Student: The target is a bacterial SpaA isopeptide-forming pilin-related protein.

Its sequence is: PATQQVGEGVINGDLYLTSASGAIQKGTNTKVTLEPATSYMKAYYAKFGNLDAAKRDPDVQPPVLDPRRATYVREATTDQNGRFDFDHIPNGTYYISSELTWSAQSDGKTITEGGTVTKLVTVSGSQPQKVLLTR

The starting minibinder is: SREEMLRNKEAALRHRIQLQGAPKADQKELNRLYARLDRLIAAGDERAFQQTYREFLRAAERIRRAQ

Predicted complex (target, then binder):
């Protein structure tokens, strides 16, 4: 049976995106995942990890993720300031990923802005890593 | 390169986060410059991006000193 390895790594992160007008959009109360950078997830995130919601083809469904991810994915939820933390992370290379969308006005129409955001990070040692999850 | 532009855009966002207490007019100036950086990345115009990024940094420093 697979269990998550325990390490000394610490990530202190913030989830922020920006609107087309340049305004900051904090990702509050939003799920963030951390998972090892496998070949499979590299291919997945290359395509879906930083995708604007407005550019999504509604006729294309993203692939169903391998359910075995649940054995090694860590989750956190951002607070009201968009902050999230992960700790006890083994040394290694990881994807941090989330999705944040909001409604905005463009030419008198309500549109959806935002989308997925994903970064690759390397965890080594116990010094907290400060990560701004943005694009 | 595109990677360099993305790194500099992220650096610009870090300045904006630190300057959220600045007067609204100053924040609007930084917002406009930031939105222009985004458009220039999409256009692939690295030369204009770097010029705008320098303008952003000068504005951010001026705003920081005024506080």
């Amino acid at each position: 049976p697979a269990t998550q390895q325990v390490g000394e790594g610490v990530i202190n992160g913030d989830l922020y995106l920006t609107s087309a007008s340049g305004a900051i959009q904090k990702g509050t109360n939003t799920k963030v995942t951390l998972e090892p950078a496998t070949s499979y997830m590299k291919a997945y995130y290359a395509k879906f990890g930083n995708l604007d919601a407005a550019k999504r083809d509604p006729d294309v469904q993203p692939p169903v993720l391998d359910p075995r991810r649940a054995t090694y994915v860590r989750e956190a939820t951002t607070d009201q300031n968009g902050r999230f933390d992960f700790d006890h992370i083994p040394n290694g290379t990881y994807y941090i990923s989330s999705e944040l969308t909001w409604s905005a006005q463009s030419d008198g129409k309500t549109i959806t802005e935002g989308g997925t955001v994903t970064k690759l990070v390397t965890v080594s040692g116990s010094q907290p890593q400060k990560v701004l999850l943005t694009r | 390169s595109r990677e360099e532009m993305l790194r500099n855009k992220e650096a610009a966002l870090r300045h904006r986060i630190q300057l959220q207490g600045a007067p609204k007019a100053d924040q609007k100036e930084l917002n406009r410059l930031y939105a222009r950086l985004d458009r220039l990345i999409a256009a692939g115009d690295e030369r204009a991006f770097q010029q705008t990024y320098r303008e952003f940094l000068r504005a951010a420093e001026r705003i920081r000193r005024a506080q």

Tutor: All structures and outcomes here are computed predictions, judged at the binding interface, rather than measurements.

Student: What does the binder mutation N8→A do?

Tutor: N8, in helix 1, has no lasting contact with the target. Predicted binding is essentially unchanged. Alanine makes no contact either, and the starting design remains our template, the design on which the next mutant is built.

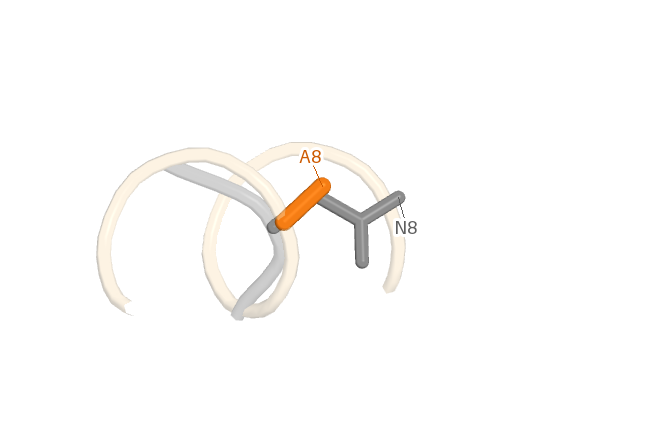
N8→A is shown with the old side chain gray and the new one orange; target residues, blue in close-ups, are too distant to appear. Here and below, any dashes link polar atoms that lie close in one sampled model; only those that persist from model to model count as bonds in the text.

Student: What about L13→F, in the same helix?

Tutor: L13 nestles against the target's I24, L132 and T134. With phenylalanine, predicted binding is far weaker, and no reliable bound arrangement emerges. The ring is probably too bulky for a spot that leucine fits closely, so L13 stays.

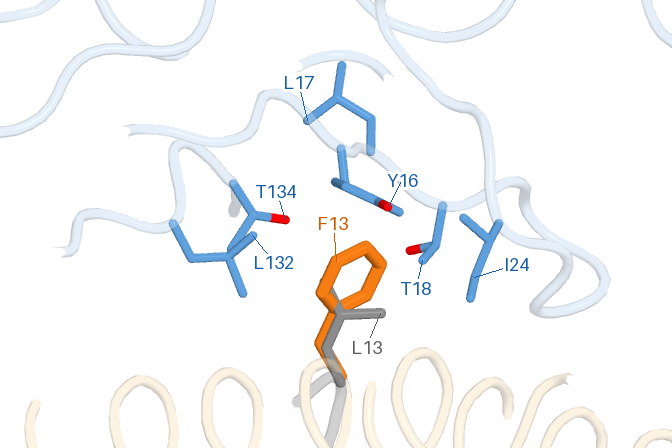
L13→F is overlaid on the template's pose, near target residues including I24, L132 and T134.

Student: And A60→V, over in helix 3?

Tutor: A60 does not engage the target. This mutant has stronger predicted binding and becomes the template. Valine makes no steady contact either, so the contacts don't explain the gain.

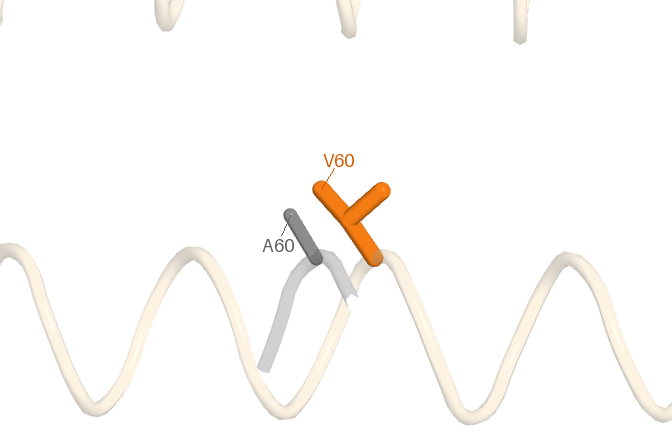
A60→V is shown with no target residue close enough to draw.

Student: How does R32→K fare?

Tutor: R32, in helix 2, only grazes the target's S21. Predicted binding stays about level. Lysine keeps both the positive charge and the glancing contact, so the target presumably sees little difference. The template retains R32.

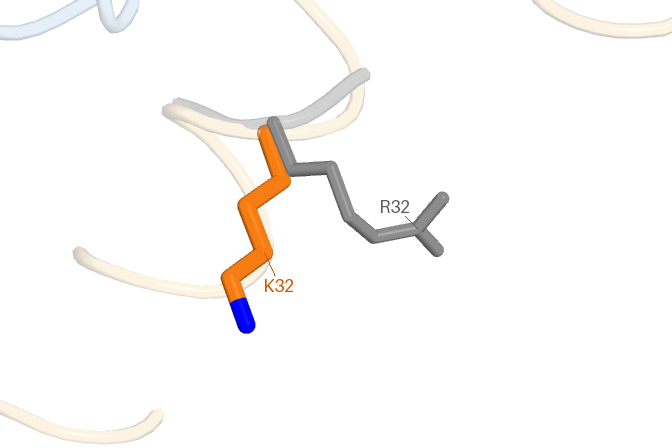
R32→K appears without any target residue in view.

Student: What happens with I17→M?

Tutor: I17, in helix 1, rests against the target's Y16 and L132. Predicted binding becomes much weaker, and the binder cannot be placed with confidence. Methionine is also hydrophobic, which suggests that shape matters: a compact, branched side chain may fill this space better than a long, flexible one. I17 is kept.

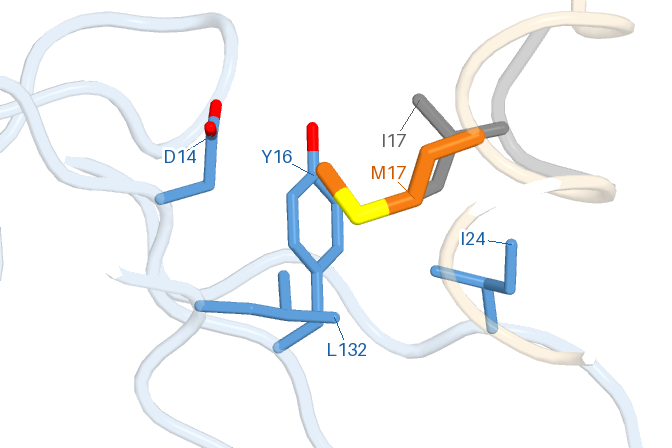
I17→M is shown with the target's D14, Y16, I24 and L132.

Student: What does N31→A do?

Tutor: N31, in helix 2, lies against the target's G22 and A23. Predicted binding is stronger, and A31 joins V60 in the template. Alanine touches only G22, while elsewhere the binder's R14 now sits near the target's similarly charged K119. Neither change is an obvious benefit. Alanine favors a helix more than asparagine does, which may account for the gain.

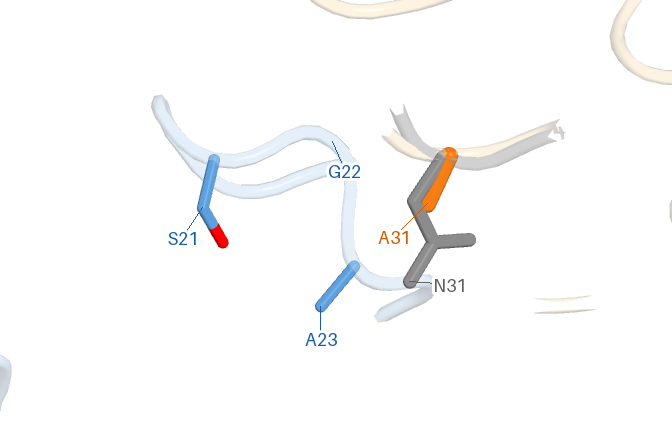
N31→A is shown beside the target's S21, G22 and A23.

Student: How about E10→D + I17→A + A35→Y?

Tutor: E10, in helix 1, forms a salt bridge with the target's K119 and touches its T134. I17 meets the target's Y16 and L132, and A35, in helix 2, meets its S21. The combination gives far weaker predicted binding, with no dependable placement, and is set aside. Aspartate may fall short of K119, alanine may leave a hydrophobic gap, and tyrosine may crowd the S21 loop, but their effects can't be separated.

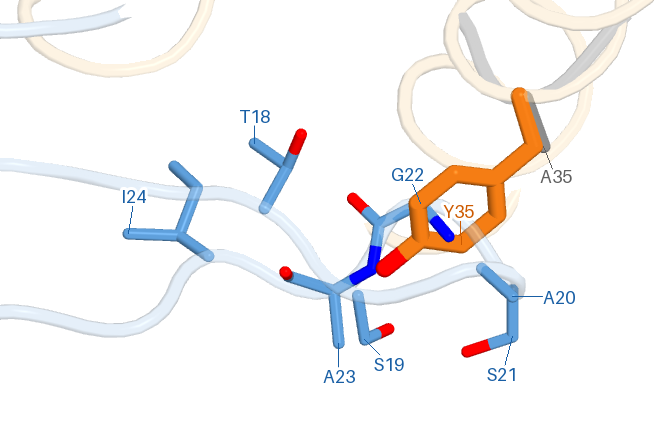
A35→Y is overlaid on the template's pose beside target residues T18 through I24.

Student: And Q20→M?

Tutor: Q20, in the loop after helix 1, leans on the target's I24. There is little change in predicted binding. Methionine also reaches I24, so either long side chain seems able to supply that contact. The template keeps Q20.

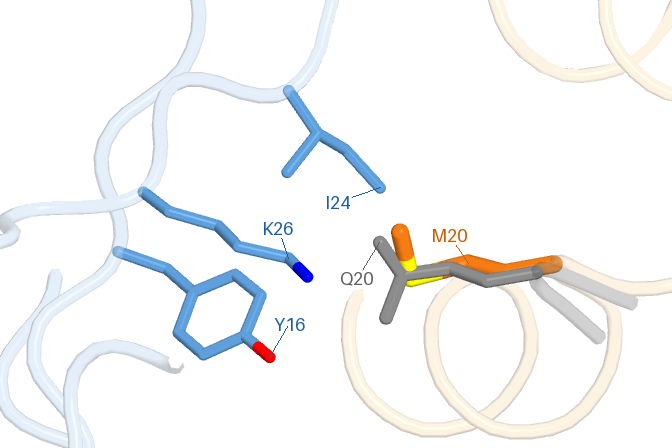
Q20→M is shown with the target's Y16, I24 and K26.

Student: What comes of K9→L + K24→E + A31→Q?

Tutor: K9, in helix 1, just brushes the target's R135. In helix 2, K24 has no steady partner and A31 touches the target's G22. Predicted binding is much weaker, and the template stands. With no trustworthy complex, there are no contacts to explain the loss. The binder becomes more negative, which might matter, but no single mutation can be blamed.

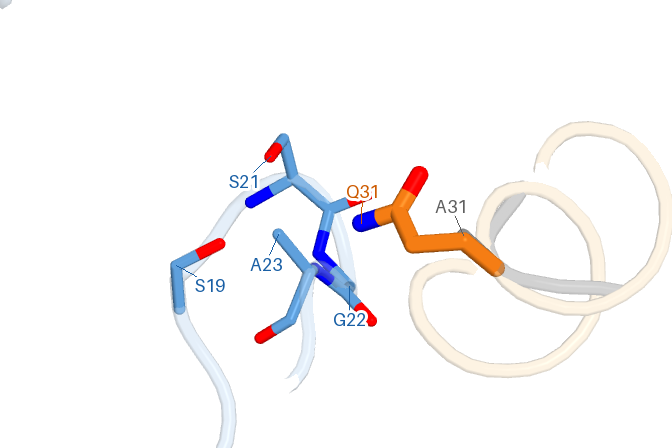
A31→Q is overlaid on the template's pose near the target's S19, S21, G22 and A23.

Student: What about R14→F?

Tutor: R14, in helix 1, lies against the target's L132 and near its positively charged K119. The mutant's predicted binding is weaker, so R14 stays. Phenylalanine removes the like-charge pairing but hardly reaches L132. Arginine's long, flexible stem may provide packing that outweighs any repulsion.

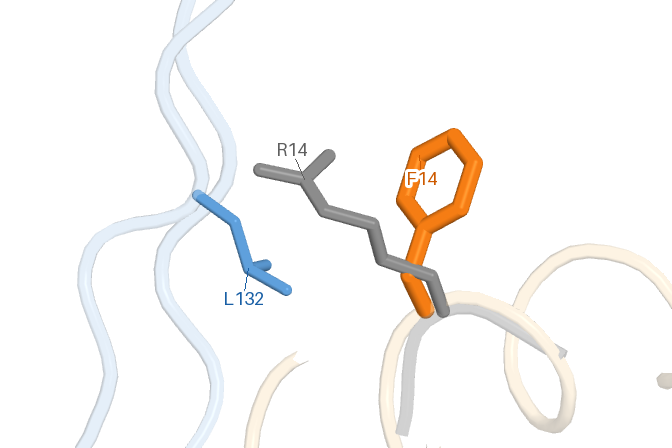
R14→F is shown next to the target's L132.

Student: How does L13→D + R16→T + I17→M turn out?

Tutor: All three are in helix 1. L13 and I17 together cover the target's Y16, I24, L132 and T134, while R16 hydrogen-bonds to the target's G22 backbone and touches its I24. Predicted binding is far weaker, no convincing complex forms in the model, and nothing is carried forward. I17→M already causes a large loss alone. Putting aspartate's charge on a hydrophobic patch and shortening R16 could add to it.

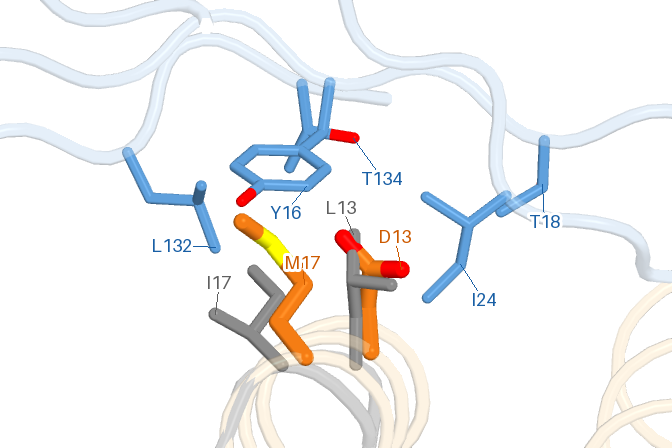
L13→D + I17→M is overlaid on the template's pose with the target's Y16, T18, I24, L132 and T134.

Student: And E10→S + R14→Q + A31→L?

Tutor: E10 pairs with the target's K119 and touches its T134, R14 sits by its L132 and K119, and A31 meets its G22. Here predicted binding is much weaker, the binder's position is uncertain, and the template is unchanged. Serine cannot form the salt bridge, a plausible cause, though the other mutations may contribute.

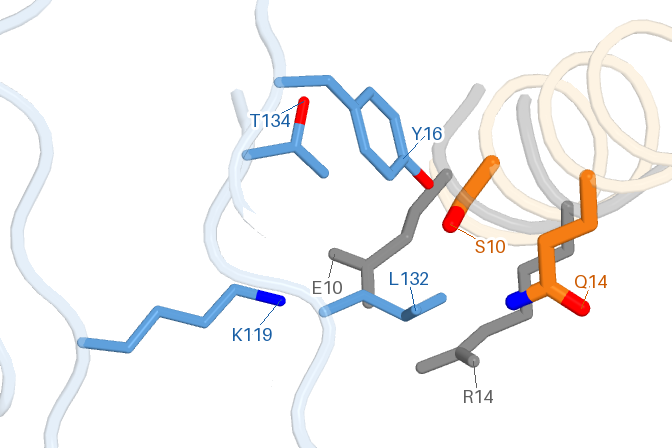
E10→S + R14→Q is shown with the target's Y16, K119, L132 and T134.

Student: What happens with A11→E + A31→Q + D38→M?

Tutor: Neither A11, in helix 1, nor D38, in helix 2, has a steady target contact, and A31 touches the target's G22. Predicted binding comes out stronger, making this the new template.

Q31 hydrogen-bonds to the target's S21 backbone and lies against its G22 and A23. M38 skims the target's T18, S19, A20 and G22, E11 has no partner, and the binder's A35 loses contact with S21. Broader coverage of this loop may help, but credit belongs to the set. A31→Q also appears in an earlier mutant with far weaker predicted binding, so the accompanying mutations matter.

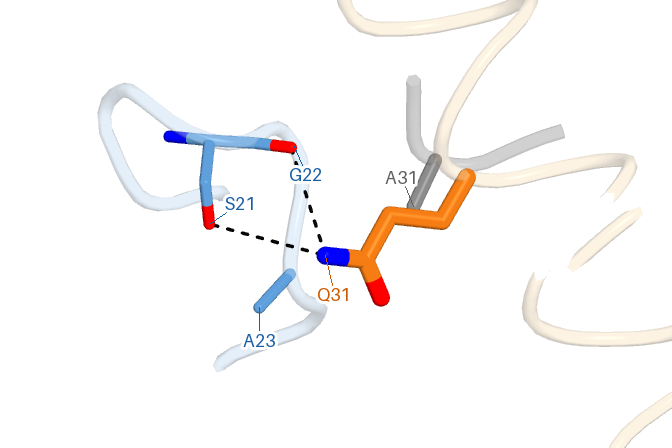
A31→Q is shown beside the target's S21, G22 and A23.

Student: What does R16→K do?

Tutor: R16 hydrogen-bonds to the target's G22 backbone and rests on its I24. Lysine makes predicted binding weaker and is not adopted. It keeps both interactions, but other contacts shift. The binder's L13 loses the target's I24, and Q20 loses a hydrogen bond that it makes to the target's Y16 in the current template. The binder's Q31 and A35 gain packing against S21. Arginine may hold the binder at an angle that seats helix 1 better.

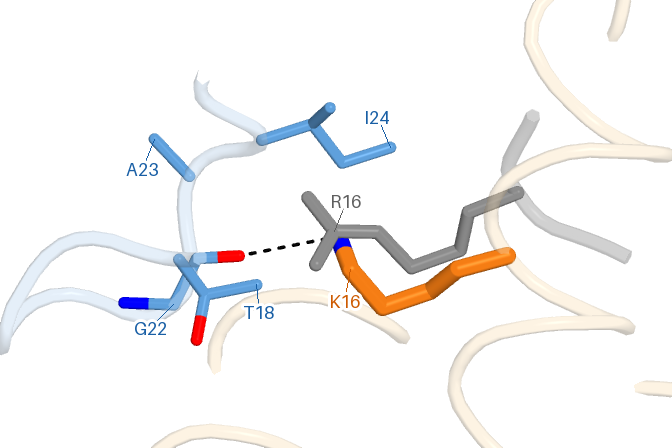
R16→K is shown with the target's T18, G22, A23 and I24.

Student: How about Q31→M?

Tutor: Q31 has its hydrogen bond to the target's S21 backbone and touches its G22 and A23. Predicted binding is about the same, and the template keeps Q31. Methionine retains the packing without the hydrogen bond, and the binder's A35 regains S21. The bond therefore seems dispensable, or the restored contact compensates.

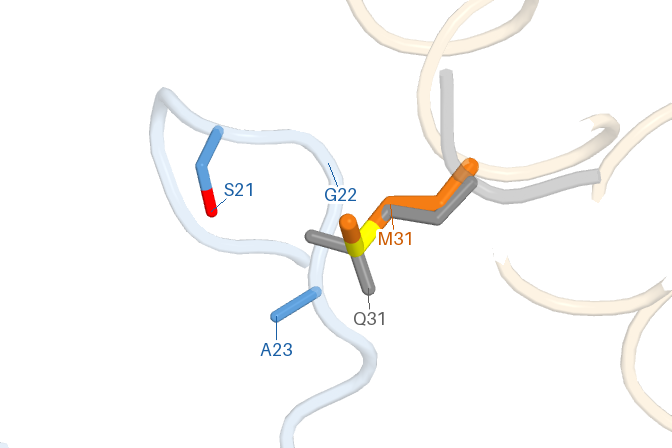
Q31→M is shown against the target's S21, G22 and A23.

Student: And Y34→I?

Tutor: Y34, in helix 2, lies against the target's T18. The result is far weaker predicted binding, so Y34 stays. Isoleucine merely brushes the target's G22. Although the binder's A35 regains S21, its L13 loses the target's I24, L132 and T134. The large ring probably acts as a prop that keeps the neighboring helix seated.

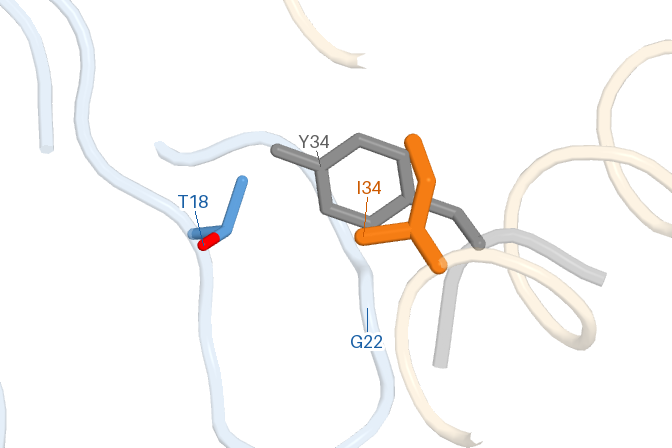
Y34→I is shown with the target's T18 and G22.

Student: Which design comes out best overall?

Tutor: The template carrying A11→E + N31→Q + D38→M + A60→V. Its predicted binding is far stronger than the starting design's, and its interface is modelled with confidence.

Its sequence is: SREEMLRNKEEALRHRIQLQGAPKADQKELQRLYARLMRLIAAGDERAFQQTYREFLRAVERIRRAQ

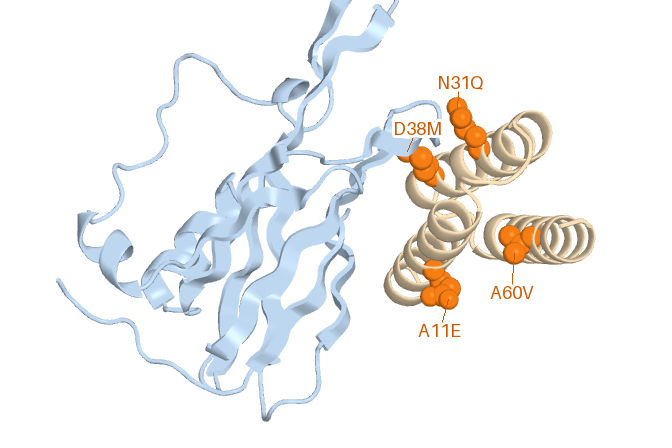
The final complex shows the target in pale blue and the binder in pale orange, with side chains that differ from the start as orange spheres.

Student: So what does this target want from a binder?

Tutor: The predictions favor a helix fitted closely to the target's Y16, I24, L132 and T134, with branched aliphatic side chains at binder positions 13 and 17: leucine and isoleucine, respectively. Around them, they favor arginine at 14, reaching the target's L132, and at 16, reaching its G22 backbone and I24. Glutamate at 10 pairs with the target's K119, though its importance is inferred only from combined mutations.

On helix 2, they favor tyrosine at 34 against the target's T18. Position 31 is more forgiving: alanine improves on asparagine, and glutamine and methionine do about equally well, as they also do at loop position 20. Valine at 60 is favored without a clear reason, and E11 and M38 only as part of a set with Q31.

The predictions argue against phenylalanine at 13 or 14, lysine at 16, methionine at 17 and isoleucine at 34. At the center of this interface, keeping hydrophobicity or charge appears insufficient unless the side chain's shape also fits.